The starting design is a 76-residue minibinder with three helices, and its target is a PTS EIIA type-1 domain-containing protein from Coprobacillus cateniformis. All structures and binding outcomes described here are computed predictions, not measurements.

Target sequence: MMLNLFKSKKYIGLHAPVNGDIIALKDLLDTKKIGDGIAFRFDGNLIYSPCHAFVSMLSKNNHAIKLTMENGIEILIEVGLDAEKLSGTGIDVFVKVGQNVKAGDPLLQIDRQFFVSQGVELIIPMIVMKSQNYQLKIKMSGQASVLGEYVVIFK

Starting binder sequence: SEDELEPKTPAEAIAQIEDIFAEAEKQGIDLSPMALRVAKKMGKRILKMPPEEQQKELPKLIILYKEIMAMALARQ

Helix 2 of the binder lies against target loops: M34, V38 and M42 gather around target F94, M34 also meets target D105, and A35 rests on target P106. Just before this helix, binder S32 hydrogen-bonds to target D105.

On helix 3, K60 forms a salt bridge with target D92 and a backbone hydrogen bond with target Q109, while I63 sits against target N45 and Q109. Further along, E67 touches target L46 and hydrogen-bonds to target Y48, both strand residues, and M71 lies on target Y48 and V146.

Every mutation is in the binder. Each mutant is made from, and compared with, the best design so far, called the parent.

## Mutant 1

V38->H/E67->D is a large predicted impairment, with no reliable placement on the target. Histidine puts a polar ring where valine met target F94, and aspartate, one carbon shorter than glutamate, may fall short of target Y48. Either could be responsible.

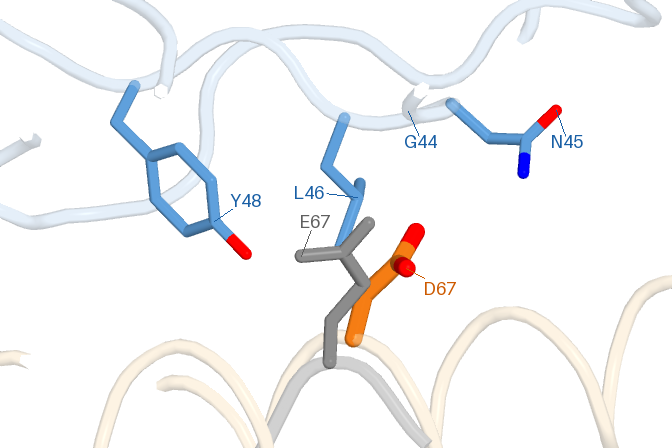
E67->D near target L46 and Y48, with the old side chain in gray, the new one in orange and target residues in blue. These views use one predicted model apiece and draw its polar contacts as dashes; the text follows the consensus of the predictions, so the two can differ.

## Mutant 2

Relative to the parent, S32->G/I63->K is predicted to bind far worse, and its position is uncertain. Glycine removes the hydroxyl available to target D105, while lysine brings a charge to the packing against target N45 and Q109. Their effects cannot be separated.

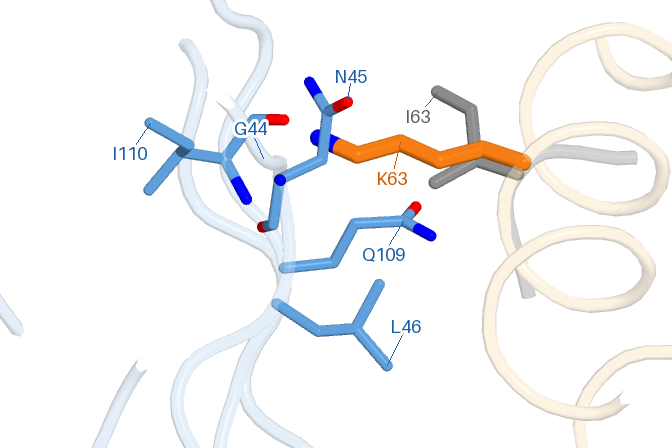
I63->K overlaid on the parent's pose, near target N45, L46 and Q109.

## Mutant 3

In the prediction, S32->K appears to compromise binding severely. Lysine could in principle pair with target D105, yet no convincing complex emerges. This loop position probably suits a small hydrogen-bond donor better than a long, charged one.

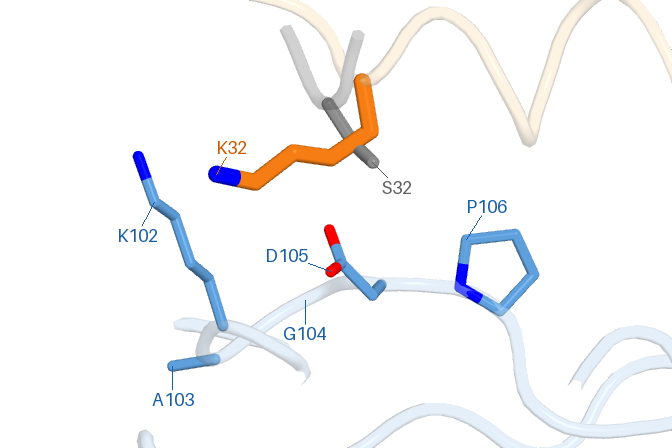
S32->K beside target K102, D105 and P106.

## Mutant 4

With I63->N present, the binder's hold on the target is expected to tighten. Asparagine stays against target N45 and replaces simple packing on target Q109 with a hydrogen bond. Nearby, binder L64 gains contact with target L46, and binder E67 settles against target Y48. An amide plausibly suits these two target amides better than a hydrocarbon does. This mutant becomes the parent.

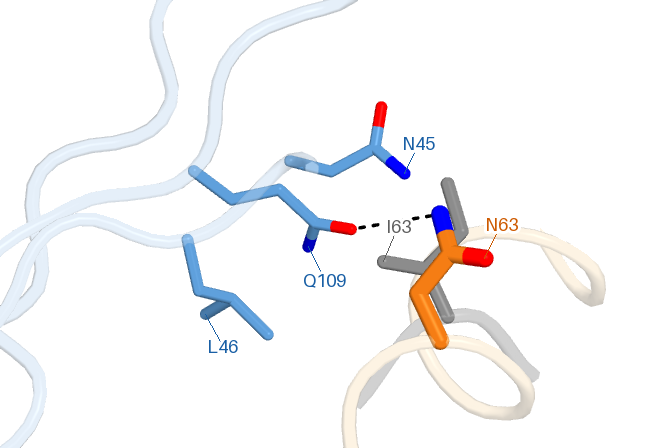
I63->N with target N45, L46 and Q109.

## Mutant 5

The V38->M/E67->Q mutant is dropped, with far weaker predicted binding and no dependable pose. Methionine may crowd target F94 where valine fitted, and glutamine lacks the charge that may strengthen the hydrogen bond to target Y48. Neither explanation is tested alone.

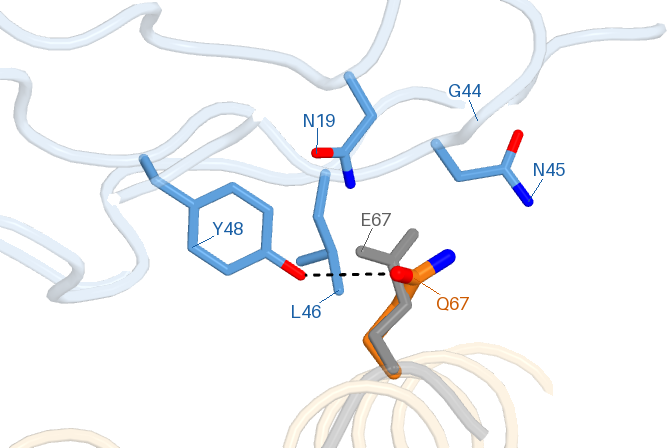
E67->Q near target N45, L46 and Y48.

## Mutant 6

With Q27->R/N63->T/R75->Q, the modelled interaction is badly undermined. Threonine touches target N45 and Q109 but loses the hydrogen bond to the latter, and binder L64 leaves target L46. Position 75 gives up a glancing contact with target L147, while position 27, in helix 1, has no stable contact in either form. The changes around position 63 may contribute.

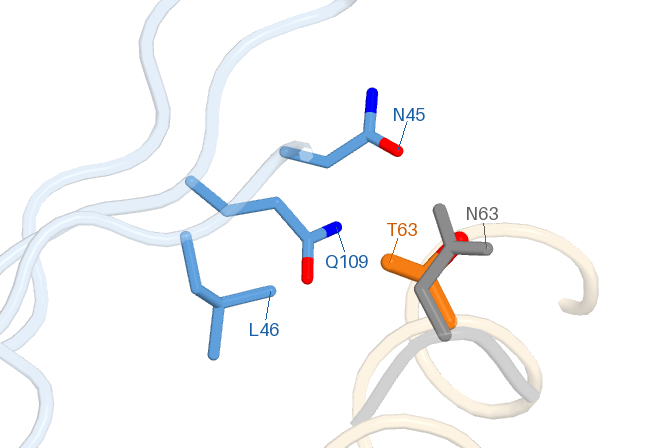
N63->T beside target N45, L46 and Q109.

## Mutant 7

N63->T/R75->Q is a large predicted impairment, so the preceding loss does not require Q27->R. The hydrogen bond from position 63 to target Q109 disappears again, as does the light touch on target L147. Packing also thins: binder M34, L64 and E67 lose it against target V95, L46 and Y48, respectively.

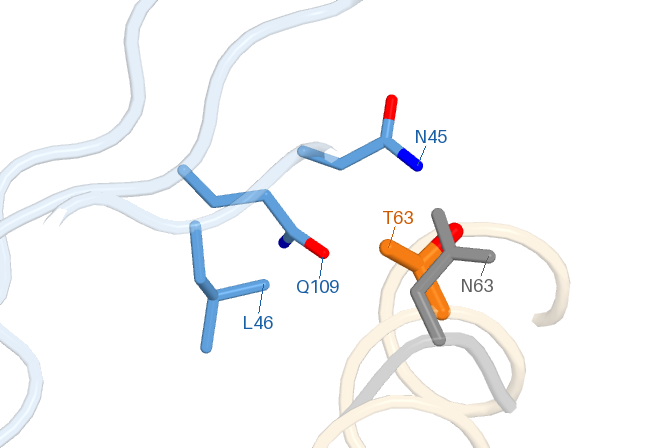
N63->T and the neighbouring target residues N45, L46 and Q109.

## Mutant 8

Relative to the parent, A35->D is expected to bind far worse, and it cannot be placed with confidence. Alanine offers a small nonpolar surface to the ring of target P106. Aspartate likely forces extra bulk and a poorly solvated charge into that space.

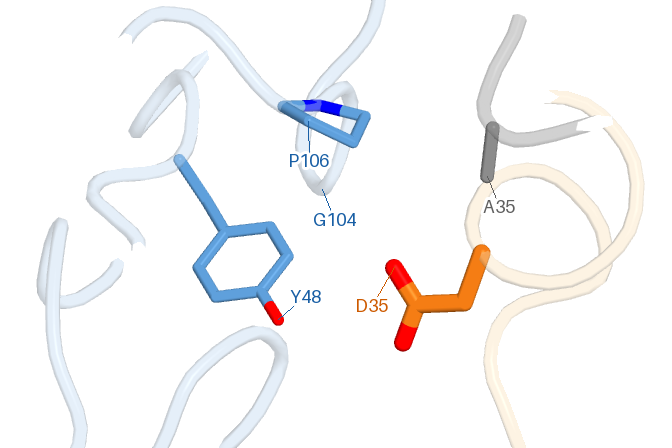
A35->D near target Y48, G104 and P106.

## Mutant 9

As modelled, F21->Y/N63->T/R75->Q appears to compromise binding heavily. Position 21, in helix 1, makes no lasting target contact with either ring. Threonine again lacks the hydrogen bond to target Q109, and binder L64 and E67 lose their packing against target L46 and Y48. The added tyrosine does not rescue the other two mutations.

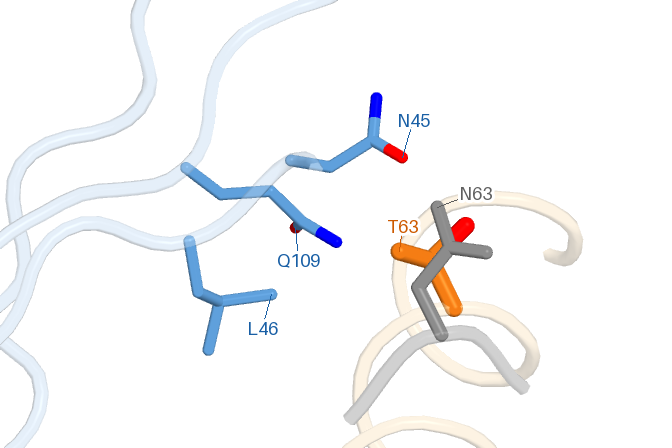
N63->T shown against target N45, L46 and Q109.

## Mutant 10

With M34->K/V38->E/N63->K present, the binder's hold is predicted to loosen sharply, leaving no well-defined complex. Two charges replace the nonpolar side chains that covered target F94 and V95, and a third replaces the amide bonded to target Q109. Charging a hydrophobic patch is a plausible cost, although no single mutation can be blamed.

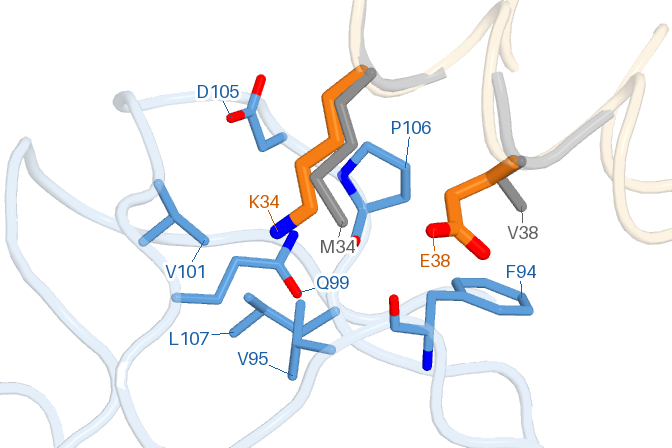
M34->K/V38->E overlaid on the parent's pose, near target F94, V95, D105 and P106.

## Mutant 11

The A39->F mutant is dropped, as its computed binding is far worse. Neither residue at this helix 2 position steadily touches the target, so the contacts do not explain the result. The large ring might disturb the binder's own packing.

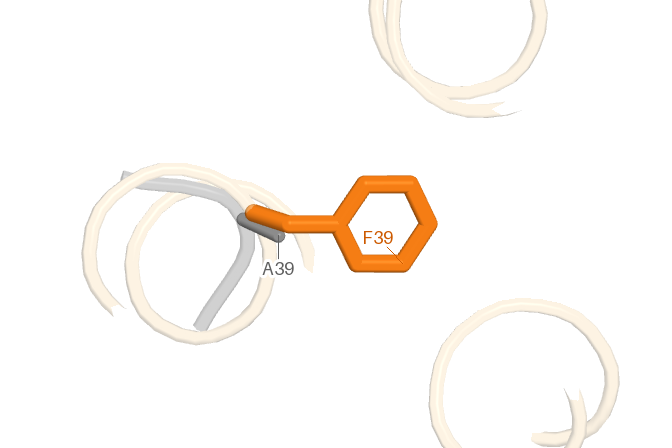
A39->F, with no target residue close enough to be drawn.

## Mutant 12

With E53->K/R75->Q, the predicted interaction is reinforced. Both sites are in helix 3. Position 53 has no stable target contact before or after, glutamine gives up arginine's brush with target L147, and binder M34 loses target V95. These contacts do not account for the gain, which might reflect the altered distribution of charge. Both mutations pass into the new parent.

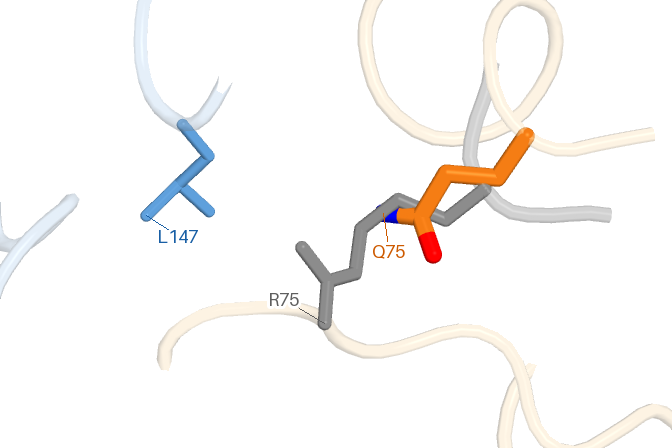
R75->Q beside target L147.

## Mutant 13

A35->K/E67->I is a severe predicted impairment, with no trustworthy pose. Lysine is probably too large for alanine's place against target P106. Isoleucine cannot reproduce the hydrogen bonds that glutamate makes in this parent, to target Y48 and the backbone of target N45. Either change could be enough.

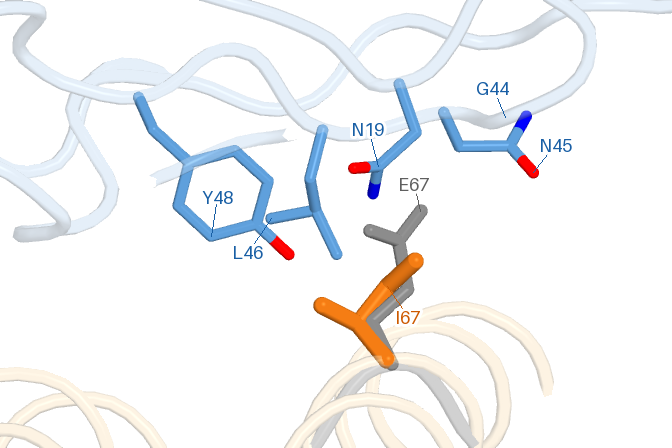
E67->I overlaid on the parent's pose, near target N45, L46 and Y48.

## Mutant 14

Relative to the parent, K60->Q is predicted to bind far worse, and its placement becomes unreliable. Lysine forms a salt bridge with target D92 and a backbone hydrogen bond with target Q109. Neutral glutamine cannot keep the salt bridge, which suggests that this parent depends on the positive charge.

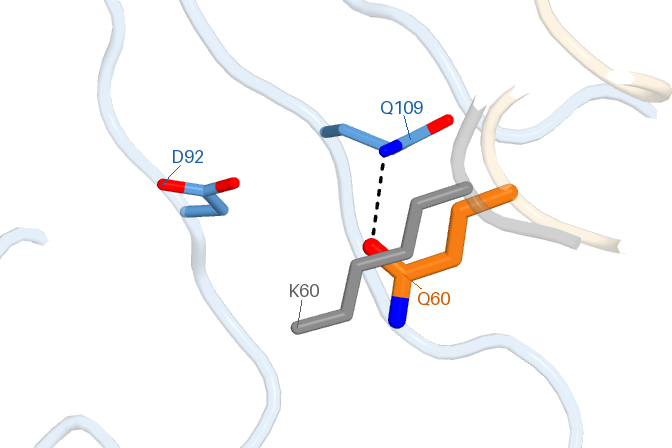
K60->Q with target D92 and Q109.

## Mutant 15

On the current parent, A39->F again appears to compromise predicted binding severely. The site still makes no steady target contact, although binder M34 now loses a contact with target P106. An indirect disturbance of helix 2 would fit both results.

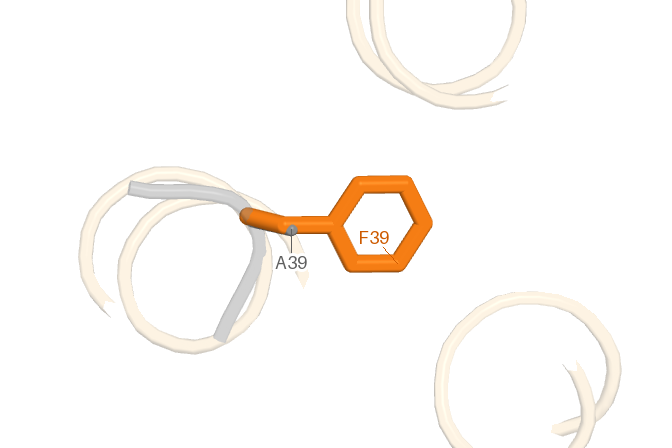
A39->F in the binder, without any target residue near enough to show.

## Mutant 16

With L5->K/Q16->F/N63->T present, the binder's hold is expected to tighten. Position 5, in a loop, and position 16, in helix 1, have no stable target contact before or after. Threonine only grazes target G44 and N45, without asparagine's hydrogen bond to target Q109.

The interface also shifts. Binder V38 gains target P106 and binder M71 gains target L147, while binder M42 leaves target F94 and binder K60 loses its bonds to target D92 and Q109. Since N63->T previously accompanied large losses, its effect may depend on the surrounding sequence. No one mutation can take the credit, and all three are carried forward.

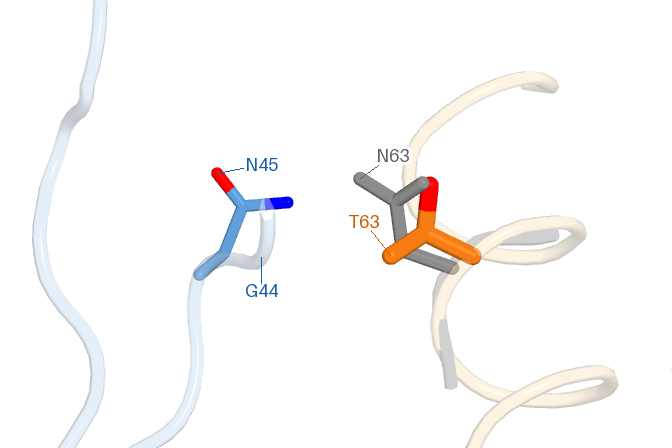
N63->T near target G44 and N45, with the previous binder overlaid on the new pose.

## Mutant 17

The D30->E/S32->I mutant is dropped, with much poorer predicted binding and no settled position. In the parent, binder D30 forms a salt bridge with target K102, and binder S32 hydrogen-bonds to target D105. Glutamate keeps the charge at a longer reach, whereas isoleucine removes the hydroxyl. The earlier S32->K result makes position 32 the likelier cause.

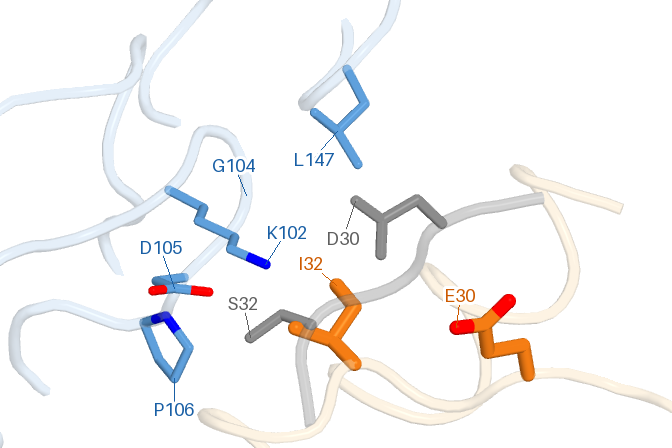
D30->E/S32->I near target K102, D105 and P106.

## Mutant 18

With A39->F/Q55->K/I62->V, the modelled interaction is strongly undermined, and the pose is uncertain. None of these sites in helices 2 and 3 steadily touches the target in the parent, so direct contacts offer no explanation. A39->F is the main suspect, having twice fared poorly alone.

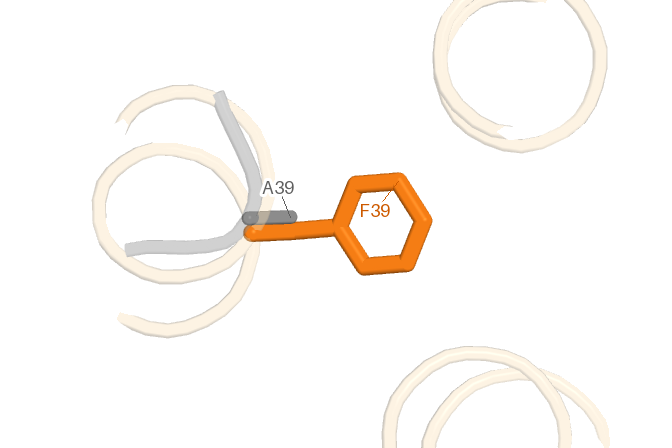
A39->F overlaid on the parent's pose, with no target residue in drawing range.

## Mutant 19

E67->M/M71->L is a large predicted impairment and yields no credible placement. Methionine cannot replace glutamate's hydrogen bond to target Y48. Leucine, shorter and branched, may not span target Y48, V146 and L147 as binder M71 does. Their separate costs are unknown, and the parent is retained.

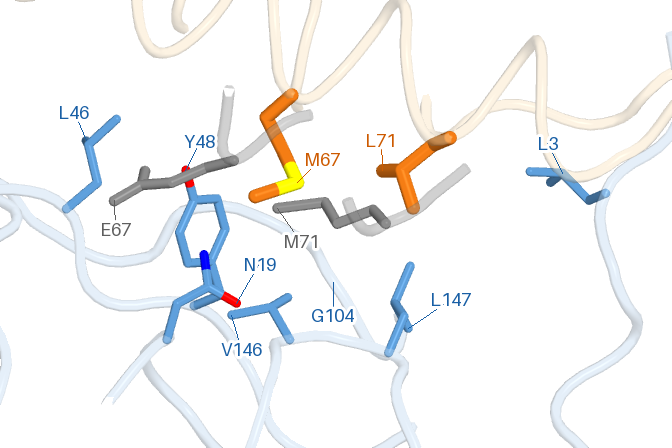
E67->M/M71->L near target L46, Y48, V146 and L147.

## Final design and target preferences

The best design is mutant 16, which is predicted to bind far better than the start and has a confidently modelled interface. It differs from the starting design by L5->K/Q16->F/E53->K/I63->T/R75->Q.

Final binder sequence: SEDEKEPKTPAEAIAFIEDIFAEAEKQGIDLSPMALRVAKKMGKRILKMPPEKQQKELPKLITLYKEIMAMALAQQ

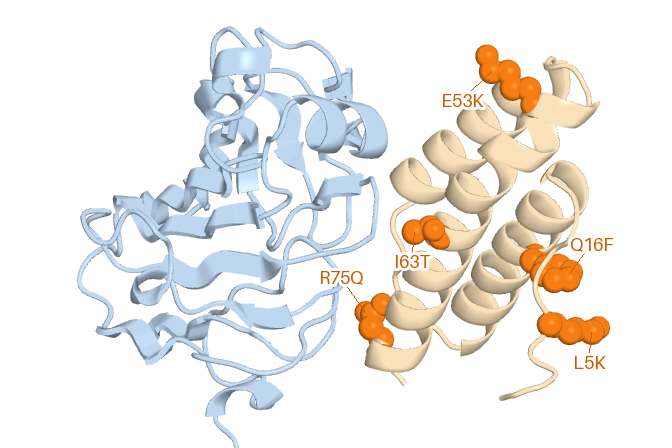
The final complex, with the target in pale blue, the binder in pale orange and side chains that differ from the start as orange spheres.

The predictions favor three groups of contacts, all made by residues retained from the start. In the binder loop, acidic D30 pairs with target K102, and the small hydroxyl side chain of S32 bonds to target D105. Helix 2 supplies a nonpolar face, with M34 against target D105 and P106, small A35 against target P106, and compact V38 against target F94 and P106. On helix 3, the long carboxylate side chain of E67 bonds to target Y48, and flexible, hydrophobic M71 covers target Y48, V146 and L147. Single mutations support the preferences at positions 32 and 35, while the others rest on contacts and combined mutations.

Preferences at binder positions 60 and 63 seem to depend on context. Lysine is favored over glutamine at 60, and asparagine over isoleucine at 63, in the parents where those swaps are tested, yet the final design does without their bonds to target D92 and Q109.

The predictions argue against replacing binder S32, charging the nonpolar face of helix 2, or putting a bulky ring at position 39. Every mutant that shortens or neutralizes binder E67 also fares poorly, though always alongside another change. Overall, they favor preserving the central contacts and varying positions at the edge of the interface or beyond it.